Reading an antibody interface on a TIGR03643 family protein

The target is a small TIGR03643 family protein from Pseudomonadota.

Target sequence: MNESSAAISELIEMAWQDRITFDDIQRLTGYSESEVIRLMRAQLKPSSYRLWRKRVTGRVTKHKKKCGVAHE

The site covers two helical stretches of the target, roughly Ala6 to Trp16 and Asp24 to Thr29, and the loops around them. The binder is an antibody Fv, numbered sequentially along each chain.

Starting design: VH: QVQLVQSGAEVKKPGASVKVSCKASGYLLTGPLMHWVRQAPGQGLEWIGYISAVDGNTYYNQKFKNRVTMTRDTSTSTAYMELSRLRSEDTAVYYCARPGVRPGERVTLSIIWGQGTTLTVSS VL: DIQMTQSPSSLSASVGDRVTITCKASQSLILNGINYLNWYQQKPGKAPKLLIYAASTLASGVPSRFSGSGSGTDFTLTISPVQAEDFATYYCQQRLYMPLTFGAGTKLELK

Modelled complex:
């Protein structure tokens, strides 16, 4: 899946952000956690994908919304 | 809060180059794409391209025929857009824009815009 | 490139009116159930402000008198009731395909 759509690029950027959960991504893009994982594997270089997987595995902030009061 | 502060107005001759800066302040220093958009006097909005924070890749609107280069300096939280071989039709206000998120009960999308940089290209 | 056809190019309204602005995309803007269509408001001398994303979702802080509807290729921005601060130019934008493209704009003049 080598799509260069702007929507896919934005999804990839959201997936890198620690404070955006997979539930948030699904609400904003329609892609489930498993679909995001497959997309990240398909779109990133192998080393970047491994780094991303390490960051997200077991992380509470990726599976639940983190409420940041002072951020915008 | 996140703010985008752009460099000041520029006056250039045809054939010259311009480099506009866009400095981010606040806590959202990594993350989404930085887009550049321009607006000629009395005209609508035109997308120039973006630079990705994740892999550093750029995508440019082909209209600019490889005249545009986007870079960023993460140490200063500053993005740059350089436009070369300027023409009179490049006269416009140039905006940087960053999609972001707003915290709350549900995360919502927002877009933070810079104040704009006026470029005048006169023969 | 995706053409975004916006109509009307301008209109006049009184405070209290209901106005409708339309935007048509040359291709469907749906990916995985989401419409990648934004609406912006721009006042003279200022940067655009996001009103609506995903065709119908209000951005934070935007009054509920603004609403978006439509899907696929045909989209509508509705302002009801129009307030004095609503005179501005309105743009639709598709964000699915590169290059990102805007409609030509609709100027709402308060009469």
């Amino acid at each position: 899946m080598n799509e260069s759509s702007a929507a896919i690029s934005e999804l990839i950027e959201m997936a890198w952000q620690d404070r955006i959960t997979f539930d948030d991504i699904q609400r904003l893009t329609g892609y489930s956690e498993s679909e995001v994982i497959r997309l990240m594997r398909a779109q990133l270089k192998p080393s970047s994908y491994r780094l991303w997987r390490k960051r997200v595995t077991g992380r509470v902030t990726k599976h639940k919304k983190k409420c940041g009061v002072a951020h915008e | 809060q996140v703010q985008l502060v752009q460099s000041g107005a520029e006056v250039k001759k045809p054939g010259a180059s311009v480099k506009v800066s866009c400095k981010a302040s606040g806590y959202l220093l990594t993350g989404p794409l930085m887009h550049w958009v321009r607006q000629a006097p009395g005209q609508g909005l035109e997308w120039i391209g973006y630079i990705s924070a994740v892999d550093g890749n750029t995508y440019y609107n082909q209209k600019f025929k490889n005249r545009v280069t986007m870079t960023r300096d993460t140490s200063t939280s500053t993005a740059y857009m350089e436009l070369s071989r300027l023409r009179s039709e490049d006269t416009a206000v140039y905006y940087c824009a960053r999609p972001g998120v707003r915290p709350g009960e549900r995360v919502t999308l927002s877009i933070i815009w810079g104040q704009g940089t006026t470029l005048t290209v006169s023969s | 490139d995706i053409q975004m056809t916006q109509s009307p190019s301008s209109l006049s309204a009184s405070v209290g009116d209901r106005v409708t602005i339309t935007c048509k995309a040359s291709q469907s803007l749906i990916l995985n159930g989401i419409n990648y269509l934004n609406w912006y408001q721009q006042k003279p001398g200022k940067a655009p402000k996001l009103l609506i994303y995903a065709a119908s979702t209000l951005a934070s802080g935007v009054p509920s008198r603004f609403s978006g509807s439509g899907s696929g290729t045909d989209f509508t921005l509705t302002i009801s009731p129009v307030q004095a601060e609503d005179f501005a130019t309105y743009y639709c934008q598709q964000r699915l395909y590169m290059p990102l493209t805007f409609g030509a704009g609709t100027k709402l003049e308060l009469k």

Every structure and binding outcome here is computed, and none is measured. Each trial applies script-chosen mutations to the best design so far, called the incumbent, and they carry forward only if the variant replaces it.

Trial 1. Q: Light-chain Asn32 hydrogen-bonds to the backbone of target Gly30 and rests against Gly30 and Tyr31, while light-chain Tyr36 sits on target Ala7. Do Asn32 to Tyr and Tyr36 to Leu improve binding? A: No, predicted binding is worse. The variant has no reliable placement on the target. Losing either set of contacts could be responsible.

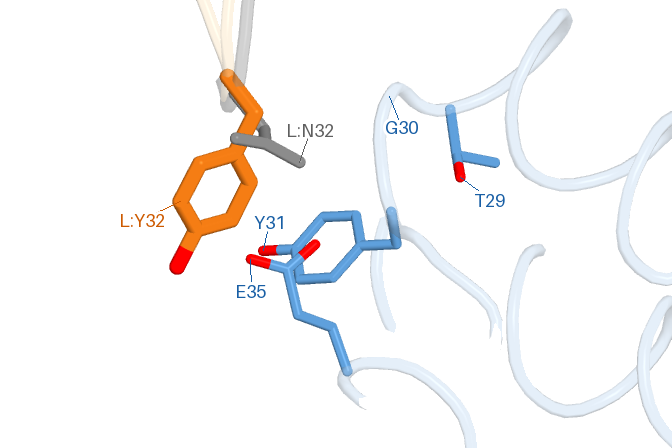
Light-chain Asn32 to Tyr is overlaid on the earlier pose, with the old side chain gray, the new one orange, and target Thr29, Gly30, Tyr31 and Glu35 blue. Here and below, any dashes link polar atoms that lie close in one sampled model; the description keeps to bonds found in a majority of the models.

Trial 2. Q: Heavy-chain Tyr27 to Phe alters a residue with no stable target contact, and light-chain Tyr36 to Ala removes the ring beside target Ala7. Is binding unchanged? A: No, modelled binding goes down, and the pose is uncertain. Both trials so far replace light-chain Tyr36, which suggests that its ring matters, though neither isolates it.

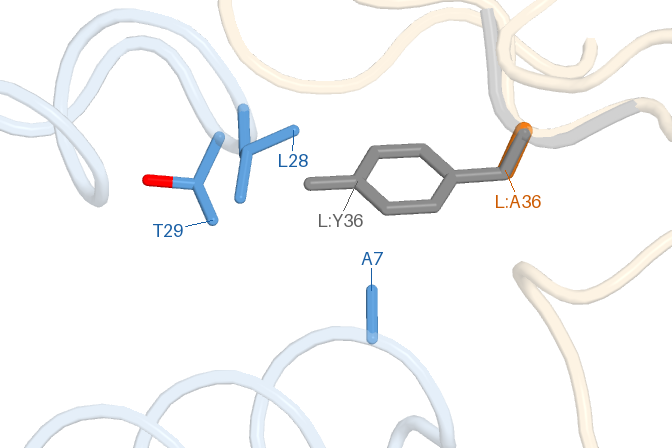
Light-chain Tyr36 to Ala is overlaid on the earlier pose near target Ala7, Leu28 and Thr29.

Trial 3. Q: Heavy-chain Ser52 to Asn and light-chain Tyr97 to Arg change two residues without consistent target contacts. Which binds more tightly, variant or incumbent? A: The variant, by a large predicted margin, and it becomes the incumbent with both mutations. Asn52 makes no lasting contact, and Arg97 only grazes target Ser4 and Ala6. These contacts do not explain so large a gain, and neither mutation can take sole credit.

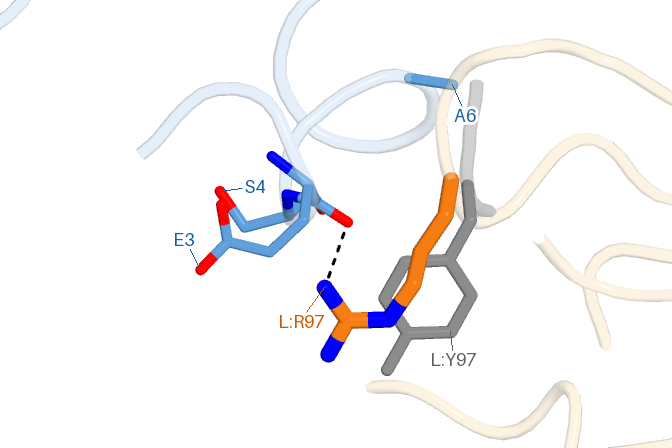
Light-chain Tyr97 to Arg appears with target Glu3, Ser4 and Ala6.

Trial 4. Q: Heavy-chain Leu109 lies against target Leu28, and light-chain Tyr36 against target Ala7. Does binding survive Leu109 to Phe and Tyr36 to Asp intact? A: No, it is predicted to weaken sharply. No dependable pose emerges. A short, charged aspartate is plausibly a poor substitute for a ring beside alanine, though the bulkier phenylalanine may contribute.

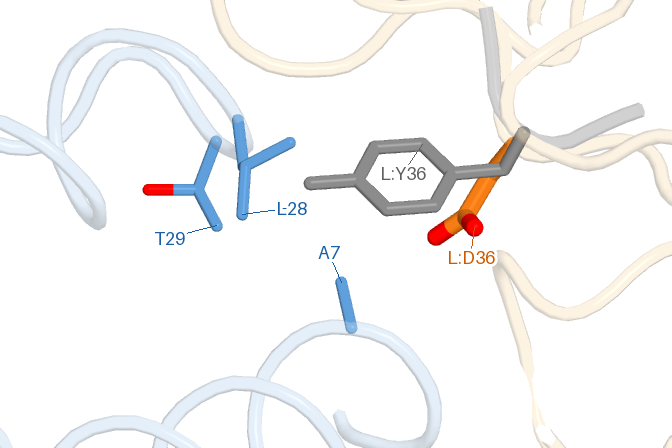
Light-chain Tyr36 to Asp appears with target Ala7, Leu28 and Thr29.

Trial 5. Q: Light-chain Asn32 to Asp and Tyr36 to Gln alter the contacts with target Gly30 and Tyr31 and with target Ala7, respectively. Is this variant a weaker or stronger partner? A: Much weaker, the prediction says, and its placement is unresolved. Aspartate lacks asparagine's hydrogen-bond donor, which could cost the backbone bond, and glutamine offers no aromatic surface.

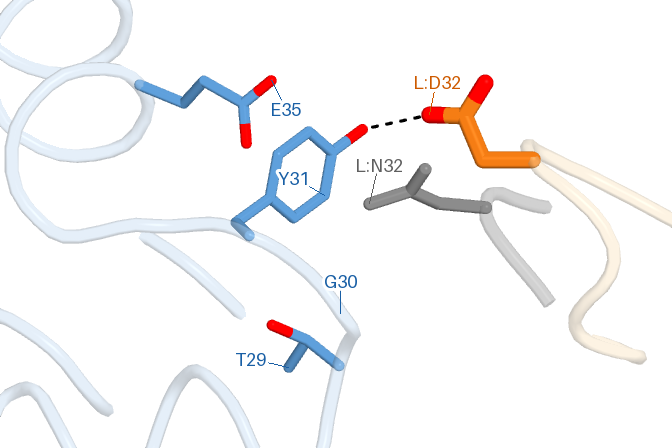
Light-chain Asn32 to Asp appears with target Thr29, Gly30, Tyr31 and Glu35.

Trial 6. Q: Heavy-chain Arg106 presses against the like-charged target Arg27. Light-chain Arg95 forms a salt bridge with target Glu10 and a backbone hydrogen bond with target Ala7. Would skipping Arg106 to Glu plus Arg95 to Leu mean missing a better binder? A: No, computed binding declines steeply, with no trustworthy pose. Leucine cannot form the salt bridge, a loss that may outweigh any relief of repulsion near target Arg27.

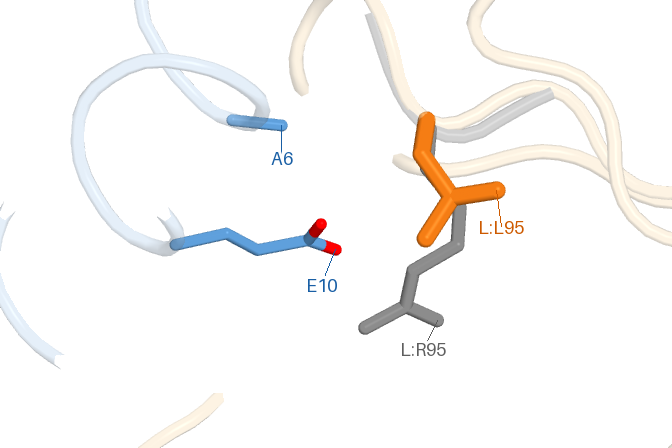
Light-chain Arg95 to Leu is overlaid on the earlier pose near target Ala6 and Glu10.

Trial 7. Q: Heavy-chain Leu28 has no stable contact, heavy-chain Leu109 meets target Leu28, and light-chain Arg97 brushes target Ser4 and Ala6. Do heavy-chain Leu28 to Thr and Leu109 to Tyr, with light-chain Arg97 to Tyr, improve binding? A: No, predicted binding is worse. Tyr109 skims target Glu10 and Leu28, Tyr97 skims target Asn2 and Ser4, and Thr28 remains unengaged. The binder shifts, gaining contacts with target Glu3, Met14 and Arg19. It loses packing on target Glu13 and two light-chain backbone bonds to target Ala6 and Ala7, which may be the costlier side of the trade.

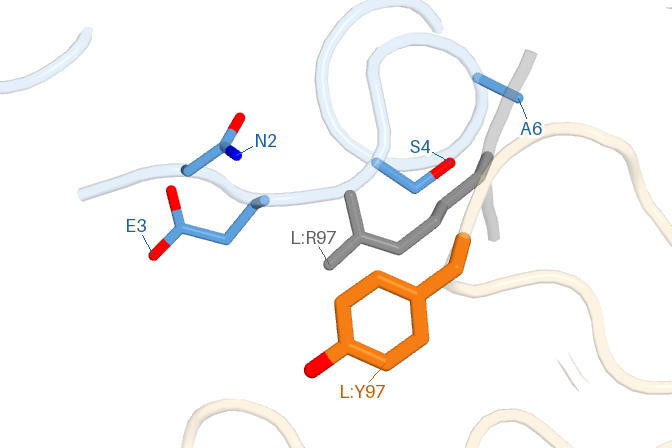
Light-chain Arg97 to Tyr appears with target Asn2, Glu3, Ser4 and Ala6.

Trial 8. Q: Heavy-chain Thr30 to Phe changes a residue with no regular contact. Light-chain Tyr36 to Met and Arg95 to Ala replace the ring on target Ala7 and the charge paired with target Glu10. Is binding unchanged? A: No, modelled binding falls a long way. The pose is unreliable, but removing two established light-chain interactions is a likely cause.

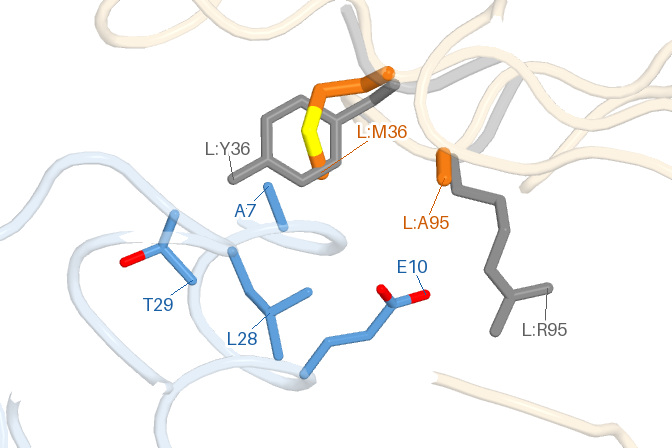
Light-chain Tyr36 to Met and Arg95 to Ala are overlaid on the earlier pose near target Ala7, Glu10, Leu28 and Thr29.

Trial 9. Q: Heavy-chain Gly104 has no steady partner, while light-chain Tyr53, in the framework, and Leu100 lightly touch target Leu28 and Ala6, respectively. After Gly104 to Phe, Tyr53 to Phe and Leu100 to Tyr, which design binds more tightly? A: The incumbent, by a wide computed margin. The variant cannot be placed with confidence, and the sparse original contacts explain little. Replacing a flexible glycine might distort its loop.

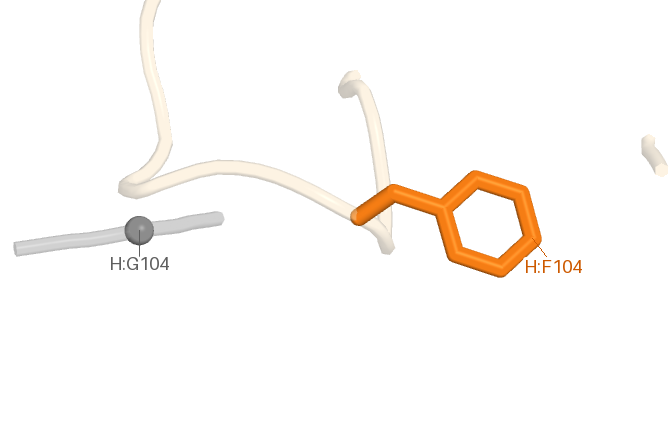
Heavy-chain Gly104 to Phe is overlaid on the earlier pose, with no target residue close enough to draw.

Trial 10. Q: Heavy-chain Arg106 adjoins target Arg27, and light-chain Arg97 grazes target Ser4 and Ala6. Does binding survive Arg106 to Asp and Arg97 to His intact? A: No, it is expected to weaken greatly. Asp106 still meets target Arg27, now without the repulsion, and His97 brushes target Ser4, Ser5 and Ala6. The contacts do not account for the drop, although both variants that replace light-chain Arg97 fare worse.

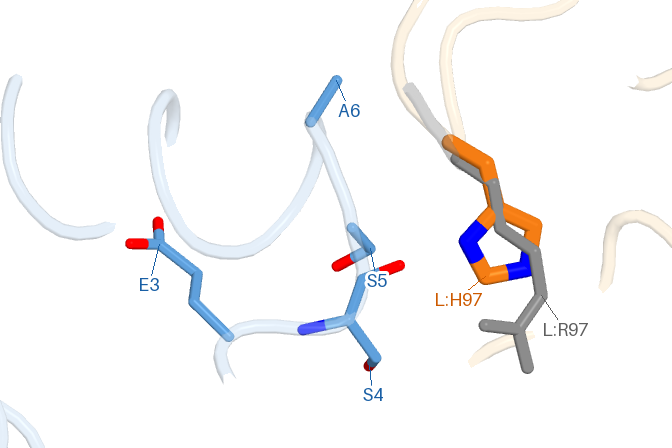
Light-chain Arg97 to His appears with target Glu3, Ser4, Ser5 and Ala6.

Trial 11. Q: Heavy-chain Leu33 rests on target Glu13, heavy-chain Val54 has no stable contact in the incumbent, and light-chain Asn32 holds target Gly30 and Tyr31. Do Leu33 to Tyr, Val54 to Ile and Asn32 to Ile make a weaker or stronger partner? A: A far weaker one in the prediction, with no settled pose. Isoleucine's side chain cannot hydrogen-bond to target Gly30, and the tyrosine may crowd the helix.

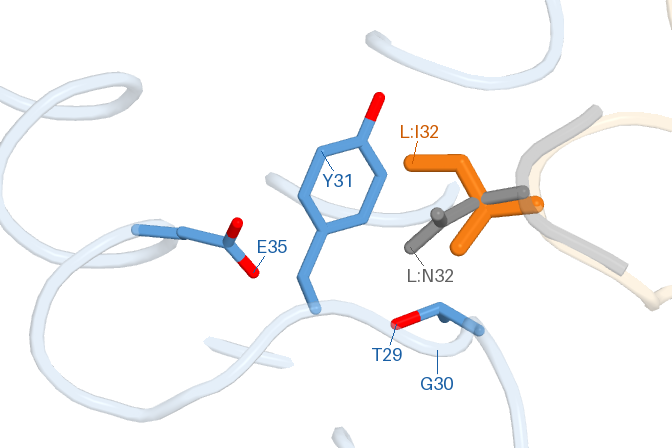
Light-chain Asn32 to Ile appears with target Thr29, Gly30, Tyr31 and Glu35.

Trial 12. Q: Heavy-chain Leu33 to His and Tyr50 to Trp alter packing on target Glu13 and a faint contact with target Ser9. Light-chain Tyr36 to Glu replaces the ring on target Ala7. Would discarding this variant lose a better binder? A: No, predicted binding is far worse, and the geometry is uncertain. Another loss accompanying a Tyr36 replacement fits a need for that ring, though the heavy-chain mutations may also hurt.

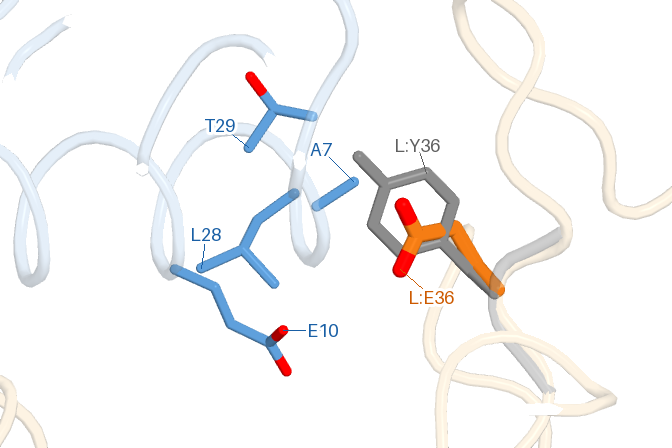
Light-chain Tyr36 to Glu is overlaid on the earlier pose near target Ala7, Glu10, Leu28 and Thr29.

Trial 13. Q: Heavy-chain Pro99 lacks a steady contact, and heavy-chain Val107 touches target Asp24 while its backbone bonds to target Arg27. Light-chain Leu96 pairs its backbone with target Ala6 and Ala7. Do Pro99 to Met, Val107 to Ile and Leu96 to Met improve binding? A: No, computed binding stays about the same, so the incumbent remains. Met99 reaches target Glu13 and Met14, Ile107 adds target Ile20, and heavy-chain Tyr59 meets target Ser4. The backbone bonds persist, which may explain why the mutations are tolerated, but the extra packing brings no net gain.

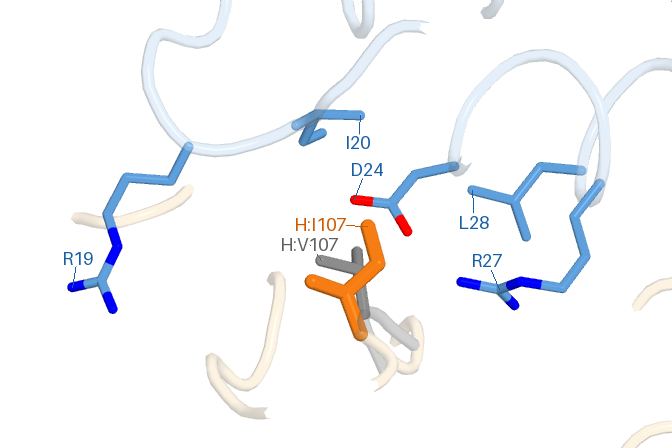
Heavy-chain Val107 to Ile appears with target Ile20, Asp24, Arg27 and Leu28.

Trial 14. Q: Heavy-chain Tyr50 grazes target Ser9, heavy-chain Tyr59 has no lasting contact, and heavy-chain Val107 engages target Asp24 and Arg27. Do Tyr50 to Arg, Tyr59 to Phe and Val107 to Trp leave binding unchanged? A: No, modelled binding goes down. Arg50 still grazes target Ser9, Phe59 meets target Ser4, and Trp107 keeps valine's contacts while adding target Ile20. These contacts leave the decline unexplained.

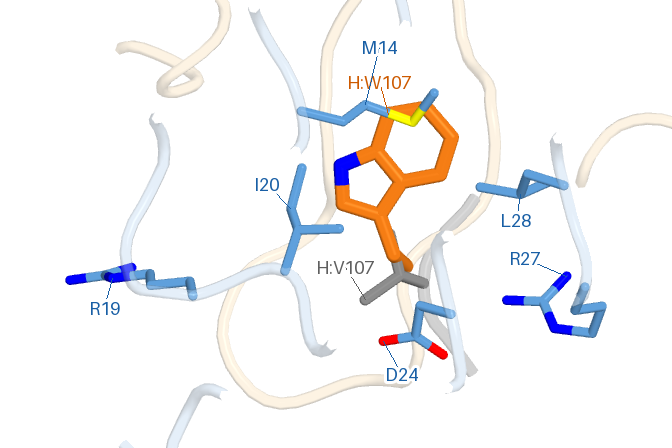
Heavy-chain Val107 to Trp appears with target Met14, Ile20, Asp24 and Arg27.

Trial 15. Q: Heavy-chain Gly31 skims target Glu13, and light-chain Leu31 lies against target Ile8. After heavy-chain Gly31 to Leu and light-chain Leu31 to Ser, which design binds more tightly? A: The incumbent is predicted to. The new leucine reaches target Trp16 and Gln17, but the serine only brushes target Thr29 and Tyr31, and light-chain Arg95 loses its backbone bond to target Ala7. Giving up the hydrophobic contact with Ile8 may loosen the light chain's hold.

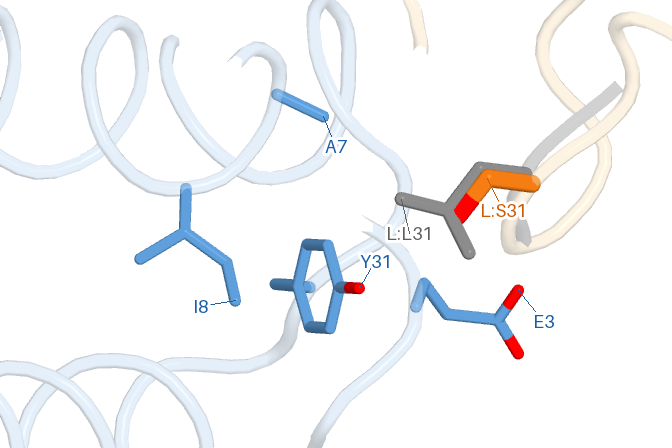
Light-chain Leu31 to Ser appears with target Glu3, Ala7, Ile8 and Tyr31.

Trial 16. Q: In the heavy chain, Pro32 lightly touches target Glu13, Asn52 has no stable partner, and Leu109 rests on target Leu28. Does binding survive Pro32 to Leu, Asn52 to Ser and Leu109 to Tyr intact? A: Yes, and predicted binding improves, making this variant the incumbent. Leu32 nestles against target Glu10, Glu13 and Met14, while Ser52 and Tyr109 hydrogen-bond to target Glu13 and Glu10, respectively. The pose shifts, adding heavy-chain contacts with target Glu10, Gln17 and Ile20. Target Arg27 loses both its like-charged neighbor, heavy-chain Arg106, and its bond to the heavy-chain Val107 backbone. Hydroxyl donors plausibly suit the two glutamates, but Tyr109 also appears in the weaker variant of trial 7, so the credit belongs to the combination.

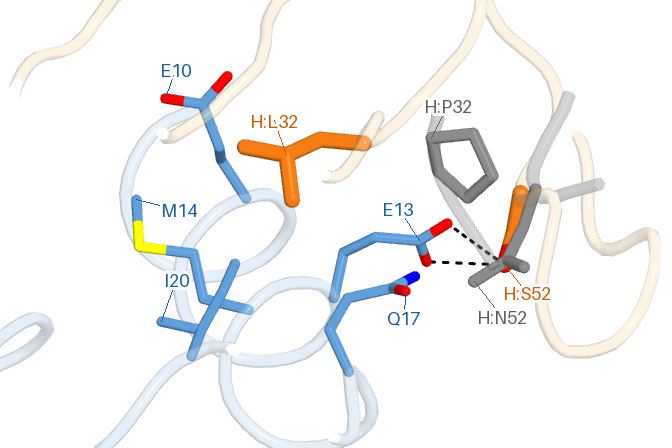
Heavy-chain Pro32 to Leu and Asn52 to Ser appear with target Glu10, Glu13, Met14, Gln17 and Ile20, the old binder overlaid on the new pose.

The trial 16 variant is the best overall, with far better predicted binding than the start and a confidently modelled interface. It differs from the start by heavy-chain Pro32 to Leu, heavy-chain Leu109 to Tyr and light-chain Tyr97 to Arg.

Final design: VH: QVQLVQSGAEVKKPGASVKVSCKASGYLLTGLLMHWVRQAPGQGLEWIGYISAVDGNTYYNQKFKNRVTMTRDTSTSTAYMELSRLRSEDTAVYYCARPGVRPGERVTYSIIWGQGTTLTVSS VL: DIQMTQSPSSLSASVGDRVTITCKASQSLILNGINYLNWYQQKPGKAPKLLIYAASTLASGVPSRFSGSGSGTDFTLTISPVQAEDFATYYCQQRLRMPLTFGAGTKLELK

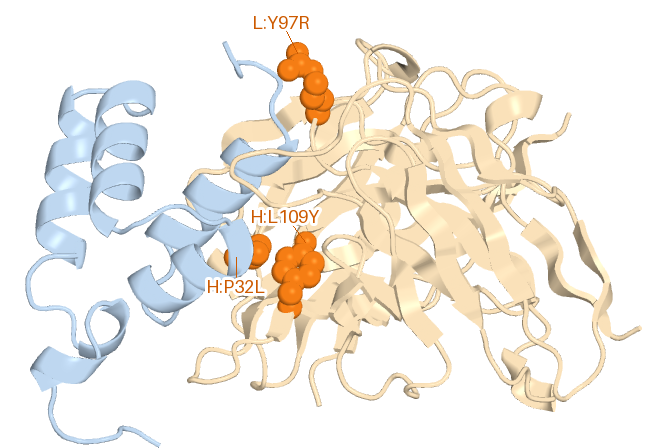
The whole final complex shows the target in pale blue, the binder in pale orange, and side chains that differ from the start as orange spheres.

On the target's acidic helix face, the predictions favor a positive charge and hydrogen-bond donors surrounded by nonpolar packing. Light-chain Arg95 and heavy-chain Tyr109 engage target Glu10, heavy-chain Ser52 and Tyr50 bond to target Glu13 and Ser9, and heavy-chain Leu32 and Leu33 lie alongside.

Near the target's N-terminus, they favor aromatic light-chain Tyr36 on target Ala7, hydrophobic light-chain Leu31 on target Ile8, and light-chain Arg97, which now hydrogen-bonds to target Ser4. Backbone bonds from light-chain Arg95, Leu96 and Met98 hold the same stretch. Around target Ile20 and Leu28, they favor aliphatic side chains, supplied by heavy-chain Val101 and Val107 and light-chain Ile34, with the amide of light-chain Asn32 bonding to target Gly30 nearby.

The predictions argue against replacing light-chain Asn32, Tyr36, Arg95 or Arg97, although each was changed only alongside other mutations. They also give no support to an acidic residue at heavy-chain position 106, or to adding bulk at heavy-chain position 107 simply to touch more of the target.